Biochemist: The binder covers a mostly helical surface near the N-terminus of the target, a PaaI family thioesterase.

The target sequence is MLVEANELEALLRSLPFTRRLGIQVVELGDGTCTVRVPFKKHFERPGGIVSGDVYMTAADVAFWLAIKTFAGLEDASVTSQLNTAFLAAARREPIVCRATVLKRGRRVVYGVAECMAGERLLTHHTLSYMRP

The starting design, a 76-residue minibinder, is MNLIYQYGNKVYAKITAGDKTFYATIPIKSSKGDKQSFTYKLKDGYEYSFSGTPKYDEEFDEYEFPNIDDTLKKIN

Modelled complex:
């Protein structure tokens, strides 16, 4: 692998948006990344449900980091498609998102991500990134 | 220039020197408000040292180091 978890965690904190989410890097593999998003009060919608944009952001970040495991820290690929199936909601609890790159194309990188709370599946995502 | 943040017992650093950028998460013992100094080995034989006084950032629930004295040098 071209990157280490401690490098990616510091990268996340260097960007205001991902710093606000408090995203933690839990596990890295070749083309895989698992992140944890701790619960924060401003994620909550009325009724105690974590906002849907948190799941989508966690998935996009996890997939973005998963690409860096084989493309390096300087990778400039960008999101071109993210599809989300909302299957269940988190309630004042952390989520864990695992992203897996399935195809390392010359122009397009494709894969999936899933957000979990404990063993409960919350969302399933498909993602495509465009290489410059 | 360089961004240094502390959350709990870790310091997160983005270090830019010329065309090189380093990212590191550095374990530390927790300290409250006092001046701190760290030396840490980076990739490619670089060593980073800094000192500064942490300041609590309520927006991010973290400490930042707004005024630091630092050096980056190549060991080998």
């Amino acid at each position: 692998m071209l990157v280490e978890a401690n490098e990616l965690e510091a990268l996340l904190r260097s960007l205001p948006f991902t710093r606000r989410l408090g995203i933690q890097v839990v596990e890295l593999g070749d083309g895989t990344c698992t992140v944890r998003v701790p619960f924060k009060k401003h994620f909550e919608r009325p009724g105690g449900i974590v906002s849907g944009d948190v799941y989508m952001t966690a998935a996009d970040v996890a997939f973005w980091l998963a690409i860096k495991t084989f493309a390096g820290l300087e990778d400039a690929s960008v999101t071109s498609q993210l599809n989300t199936a909302f299957l269940a909601a988190a309630r004042r609890e952390p989520i864990v998102c695992r992203a897996t790159v399935l195809k390392r194309g010359r122009r397009v990188v494709y894969g999936v991500a899933e957000c979990m709370a404990g063993e409960r599946l919350l969302t399933h995502h498909t993602l495509s990134y465009m290489r410059p | 220039m360089n961004l240094i943040y502390q959350y709990g017992n870790k310091v997160y650093a983005k270090i830019t020197a010329g065309d090189k950028t380093f990212y590191a998460t550095i374990p530390i013992k927790s300290s409250k408000g006092d001046k701190q100094s760290f030396t840490y080995k980076l990739k490619d034989g670089y060593e980073y040292s800094f000192s500064g006084t942490p300041k609590y950032d309520e927006e991010f629930d973290e400490y930042e180091f707004p005024n630091i004295d630092d050096t980056l040098k190549k060991i080998n």

How do they meet?

Structural biologist: The binder lays its strands across the target's helices, reaching from target Asn6 and Glu7, past Ala10 and Leu11, to Arg13, Arg19 and Arg20. Every structure and binding change here is computed, and none is measured.

Biochemist: We start with Ile28→Val, at a binder loop position with no stable target contact. Does it favour or disfavour binding?

Structural biologist: It strongly favours predicted binding and becomes the running best. Val28 makes no stable contact either, but binder Thr25 gains a backbone-to-backbone hydrogen bond with target Asn6. The smaller side chain may let the neighbouring strand settle.

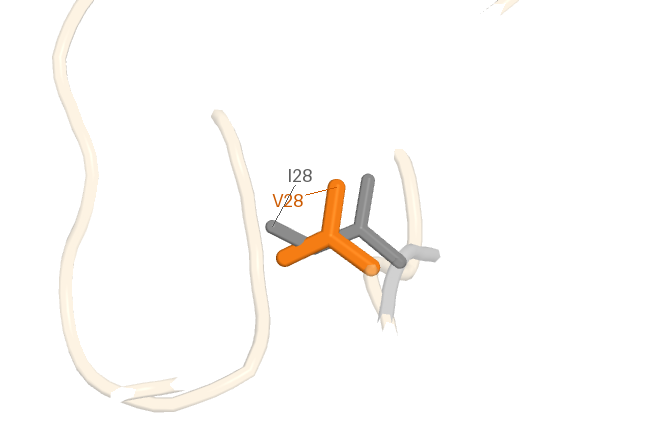
Ile28→Val, with the old side chain gray and the new one orange; target residues, blue in these close-ups, are too distant to appear. Only one of the repeated predictions is pictured each time, with dashes for its possible hydrogen bonds; only those that persist from model to model count as bonds in the text.

Biochemist: Binder Thr25, on strand 3, rests against target Asn6 and hydrogen-bonds to its backbone through both side chain and main chain. Thr25→Val: keep, cut, or indifferent?

Structural biologist: Cut; predicted binding worsens sharply, and the binder can no longer be placed reliably. Valine has threonine's shape without its hydroxyl, so that hydrogen bond probably matters.

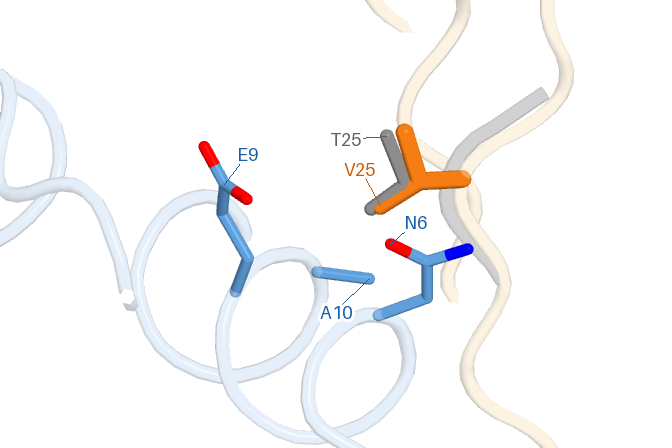
Thr25→Val beside target Asn6, Glu9 and Ala10.

Biochemist: Binder Tyr5, on strand 1, lies against target Arg19. Does Tyr5→Phe outperform the running best?

Structural biologist: No, it is predicted to underperform. The ring still meets Arg19, but binder Leu3 loses contact with target Ser14. The hydroxyl may help position the strand.

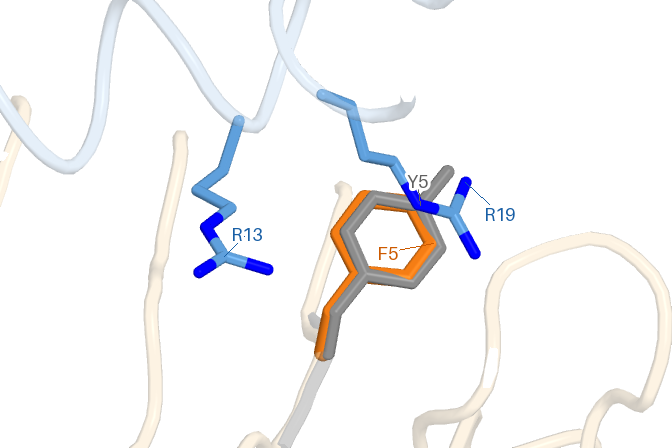
Tyr5→Phe near target Arg13 and Arg19.

Biochemist: Binder Lys43, on strand 4, touches target Glu7 and forms a salt bridge with it. What does Lys43→Tyr do for binding?

Structural biologist: It heavily disfavours predicted binding, leaving no trustworthy arrangement of the pair. A neutral ring presumably cannot replace a flexible positive charge beside that glutamate.

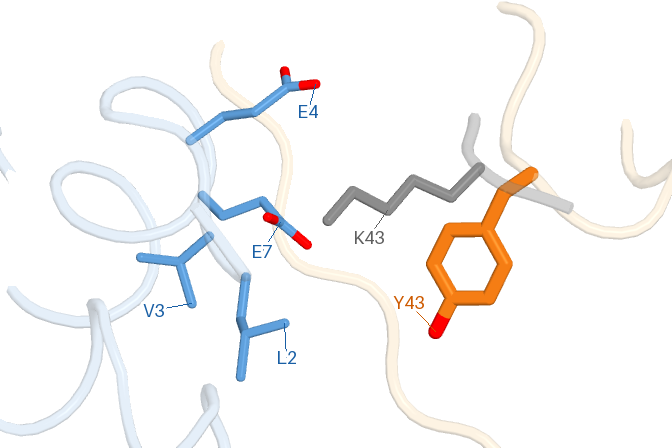
Lys43→Tyr near target Leu2, Val3, Glu4 and Glu7.

Biochemist: Back to binder Thr25 and its hydrogen bonds with target Asn6. Your call on Thr25→Asn?

Structural biologist: Cut; predicted binding falls steeply and the docking is uncertain. Polarity alone seems insufficient. Threonine combines a hydroxyl with a branched shape that suits strands, and valine and asparagine each offer only part of that.

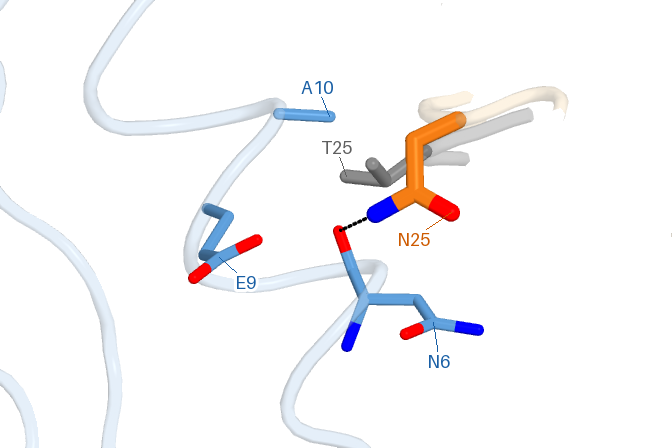
Thr25→Asn beside target Asn6, Glu9 and Ala10.

Biochemist: Binder Tyr23, on strand 3, covers target Glu7, Ala10, Leu11 and Leu73. Does Tyr23→Arg beat the running best?

Structural biologist: No, it does far worse in the prediction, with no dependable placement. Arginine could pair with Glu7, but this largely nonpolar patch probably prefers a broad ring.

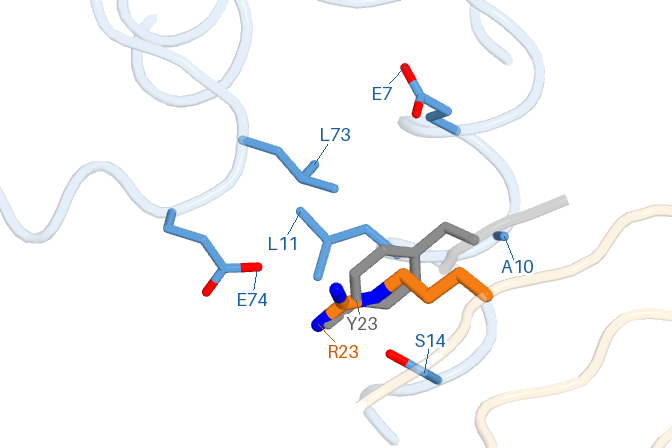
Tyr23→Arg among target Glu7, Ala10, Leu11, Ser14, Leu73 and Glu74.

Biochemist: Now Thr25→Pro, again replacing the binder threonine bonded to target Asn6. Favourable or unfavourable?

Structural biologist: Unfavourable in the prediction, though less so than valine or asparagine. Pro25 touches target Asn6 and Ala10 without the hydrogen bonds. Binder Tyr7 and Tyr23 gain contacts with target Arg13 and Ser14 respectively, while binder Leu3 leaves Ser14 and binder Asp57 loses its salt bridge to target Arg19. The interface seems to shift, perhaps partly compensating.

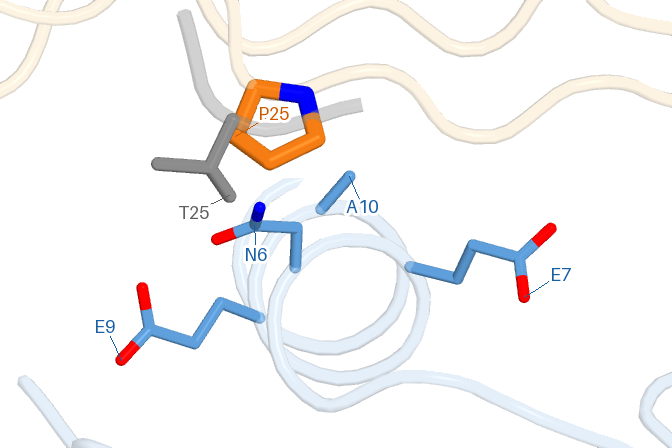
Thr25→Pro near target Asn6, Glu7, Glu9 and Ala10.

Biochemist: In the running best, binder Tyr40 on strand 4 hydrogen-bonds to target Asn6. Do we keep Tyr40→Asn?

Structural biologist: Cut it; predicted binding is much worse, and the binder's position is in doubt. Asparagine may be too short to reach Asn6, or the ring may support the binder's fold.

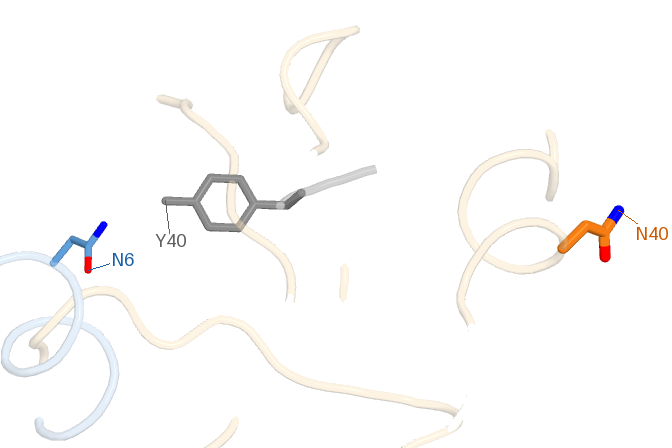
Tyr40→Asn, overlaid on the earlier design's pose, with target Asn6.

Biochemist: Tyr5→Asp replaces the binder ring lying against target Arg19. Does it outperform the running best?

Structural biologist: No, it is predicted to underperform badly. Asp5 forms salt bridges with target Arg13 and Arg19, but binder Asp57 loses its own to Arg19, and binder Leu3 leaves target Ser14. Another acid may merely compete for the arginines. Considering phenylalanine too, both ring and hydroxyl appear useful.

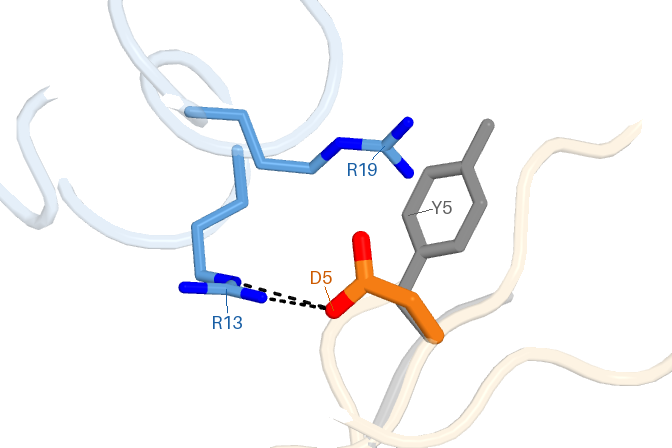
Tyr5→Asp near target Arg13 and Arg19.

Biochemist: Binder Ala13, on strand 2, only grazes target Ala10. Does Ala13→Phe help or hurt?

Structural biologist: It hurts predicted binding greatly. Phe13 still only grazes Ala10, and binder Tyr7 gains contact with target Arg13. Those contacts don't explain the loss.

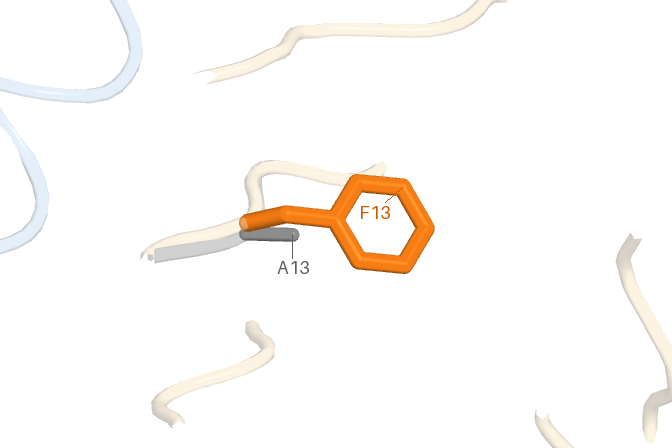
Ala13→Phe, with no target residue near enough to draw.

Biochemist: Binder Ala24, on strand 3, brushes target Asn6 and Ala10. Keep or cut Ala24→Met?

Structural biologist: Cut; predicted binding drops sharply, and no convincing complex emerges. A long side chain between binder Tyr23 and Thr25 may disturb the strand carrying both.

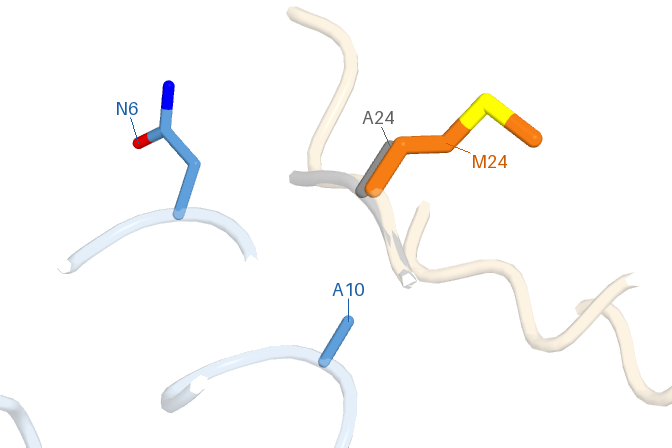
Ala24→Met near target Asn6 and Ala10.

Biochemist: This round tries Ala13→Tyr, at the binder alanine that skims target Ala10. Does it surpass the running best?

Structural biologist: No, its predicted binding is far weaker. Tyr13 hardly meets Ala10, and binder Thr25 loses its backbone-to-backbone bond with target Asn6. Both rings add bulk without adding direct contact, perhaps straining the binder.

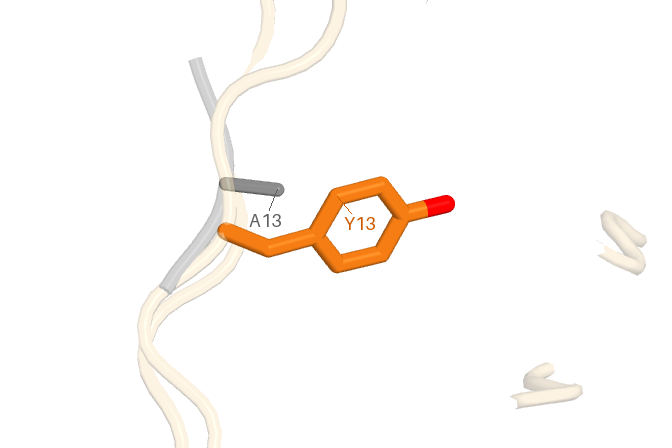
Ala13→Tyr, with no target residue within drawing range.

Biochemist: And Ala24→Gln, where the binder lightly touches target Asn6 and Ala10? Does that favour binding?

Structural biologist: It disfavours predicted binding, though less than methionine. Gln24 makes the same faint contacts, while binder Lys43 fits less closely against target Glu7. Again, a small residue seems preferable.

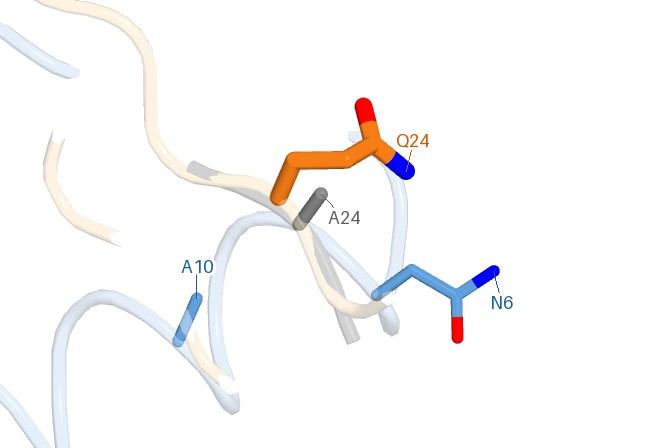
Ala24→Gln near target Asn6 and Ala10.

Biochemist: Binder Glu59, in a loop, forms a salt bridge with target Arg20. What is your call on Glu59→Asp?

Structural biologist: Cut; predicted binding worsens. Asp59 holds no lasting target contact, probably because it is one carbon shorter. Binder Lys10 also loses its salt bridge to target Glu9, and binder Thr25 its backbone-to-backbone bond with target Asn6.

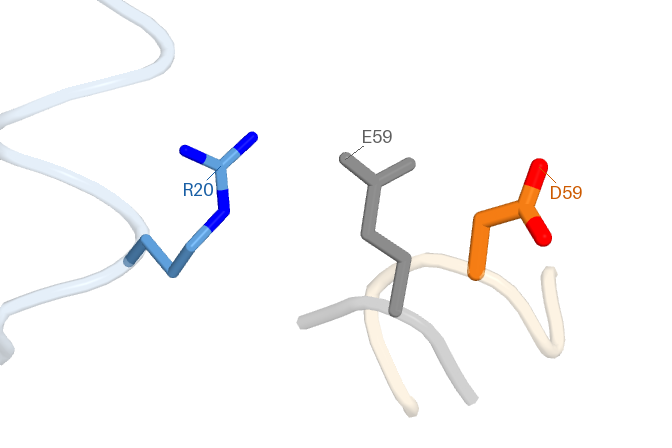
Glu59→Asp near target Arg20.

Biochemist: Binder Glu62, on strand 7, forms salt bridges with target Arg13 and Arg19 and leans against the latter. Does Glu62→Thr outperform the running best?

Structural biologist: No, it falls far behind in the prediction, without a credible binding orientation. Removing the negative charge that serves both arginines is the likely cause.

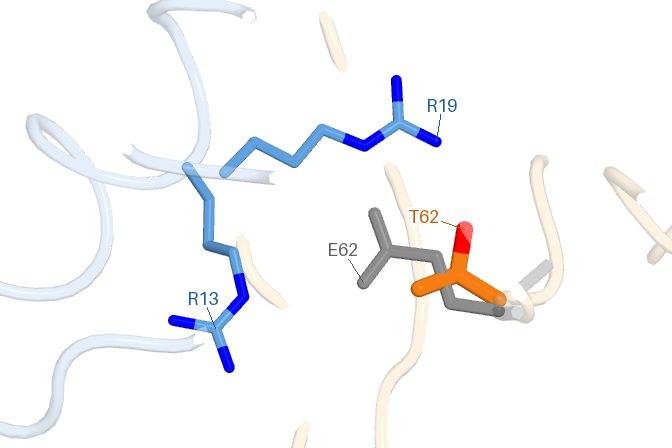
Glu62→Thr, overlaid on the earlier design's pose, with target Arg13 and Arg19.

Biochemist: Binder Tyr12, on strand 2, lies across target Glu9, Ala10 and Arg13. Does Tyr12→His favour or disfavour binding?

Structural biologist: Neither; predicted binding is about level, so the running best stands. His12 touches the same residues, suggesting that a smaller flat ring suffices.

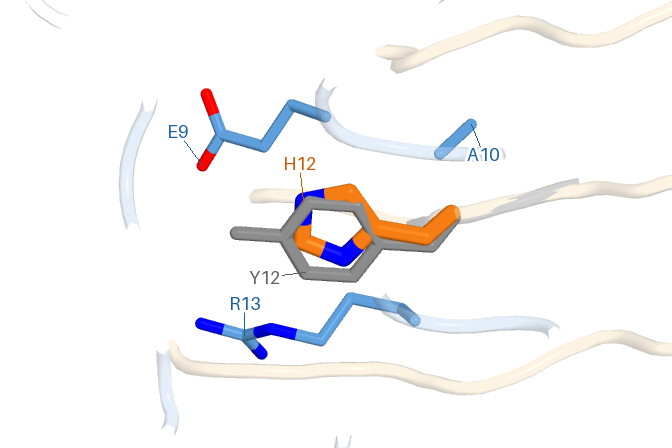
Tyr12→His against target Glu9, Ala10 and Arg13.

Biochemist: Glu62→Asp shortens the binder acid paired with target Arg13 and Arg19. Keep, cut, or indifferent?

Structural biologist: Keep; predicted binding improves greatly, making this the running best. Asp62 retains both salt bridges, though it no longer leans on Arg19, and binder Tyr7 gains contact with Arg13. The shorter, less flexible acid may hold the arginines in a better arrangement. The Tyr7 contact alone is an unlikely explanation, since it also appears in poorer variants.

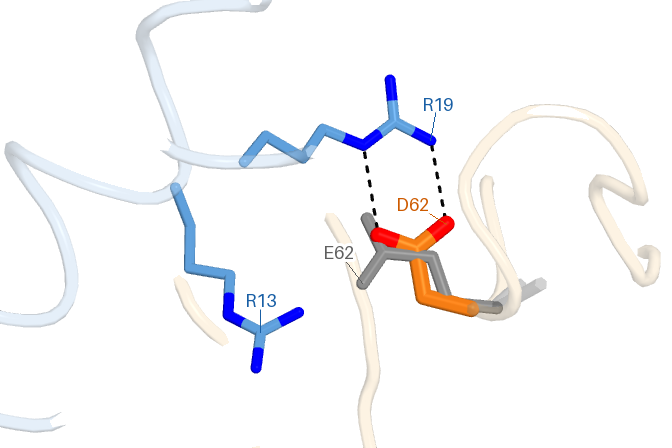
Glu62→Asp beside target Arg13 and Arg19.

Biochemist: Which design is best overall?

Structural biologist: The one carrying Ile28→Val + Glu62→Asp. It is predicted to bind far better than the start, with a confidently modelled interface.

Its sequence is MNLIYQYGNKVYAKITAGDKTFYATIPVKSSKGDKQSFTYKLKDGYEYSFSGTPKYDEEFDDYEFPNIDDTLKKIN

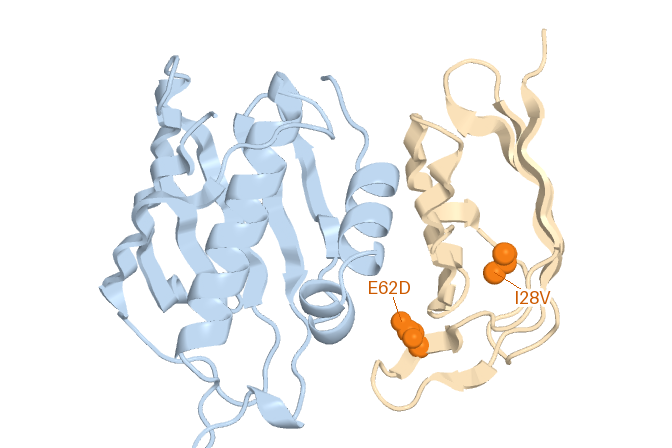
The final complex, with the target pale blue, the binder pale orange, and the substituted side chains Val28 and Asp62 as orange spheres.

Biochemist: So what does this target want from a binder?

Structural biologist: The predictions favour well-placed acids facing the target's arginines: binder Asp62 for Arg13 and Arg19, Asp57 for Arg19, and the longer Glu59 for Arg20. Binder Lys43 and Lys10 answer target Glu7 and Glu9, although Lys10 is never varied.

Binder rings cover the helices: Tyr23 over target Ala10 and Leu11, Tyr5 against target Arg13 and Arg19, and tyrosine or histidine at position 12. Binder Phe60, also never varied, lies over target Pro16, Arg19 and Arg20. Near target Asn6, the predictions prefer binder Thr25 with its hydrogen bonds and tyrosine at position 40, with valine at nearby position 28.

They disfavour bulk at binder positions 13 and 24, charge in place of Tyr5 or Tyr23, and neutral replacements for Lys43 or the acid at 62. Length needs judging site by site, since the same glutamate-to-aspartate substitution helps predicted binding at 62 and harms it at 59.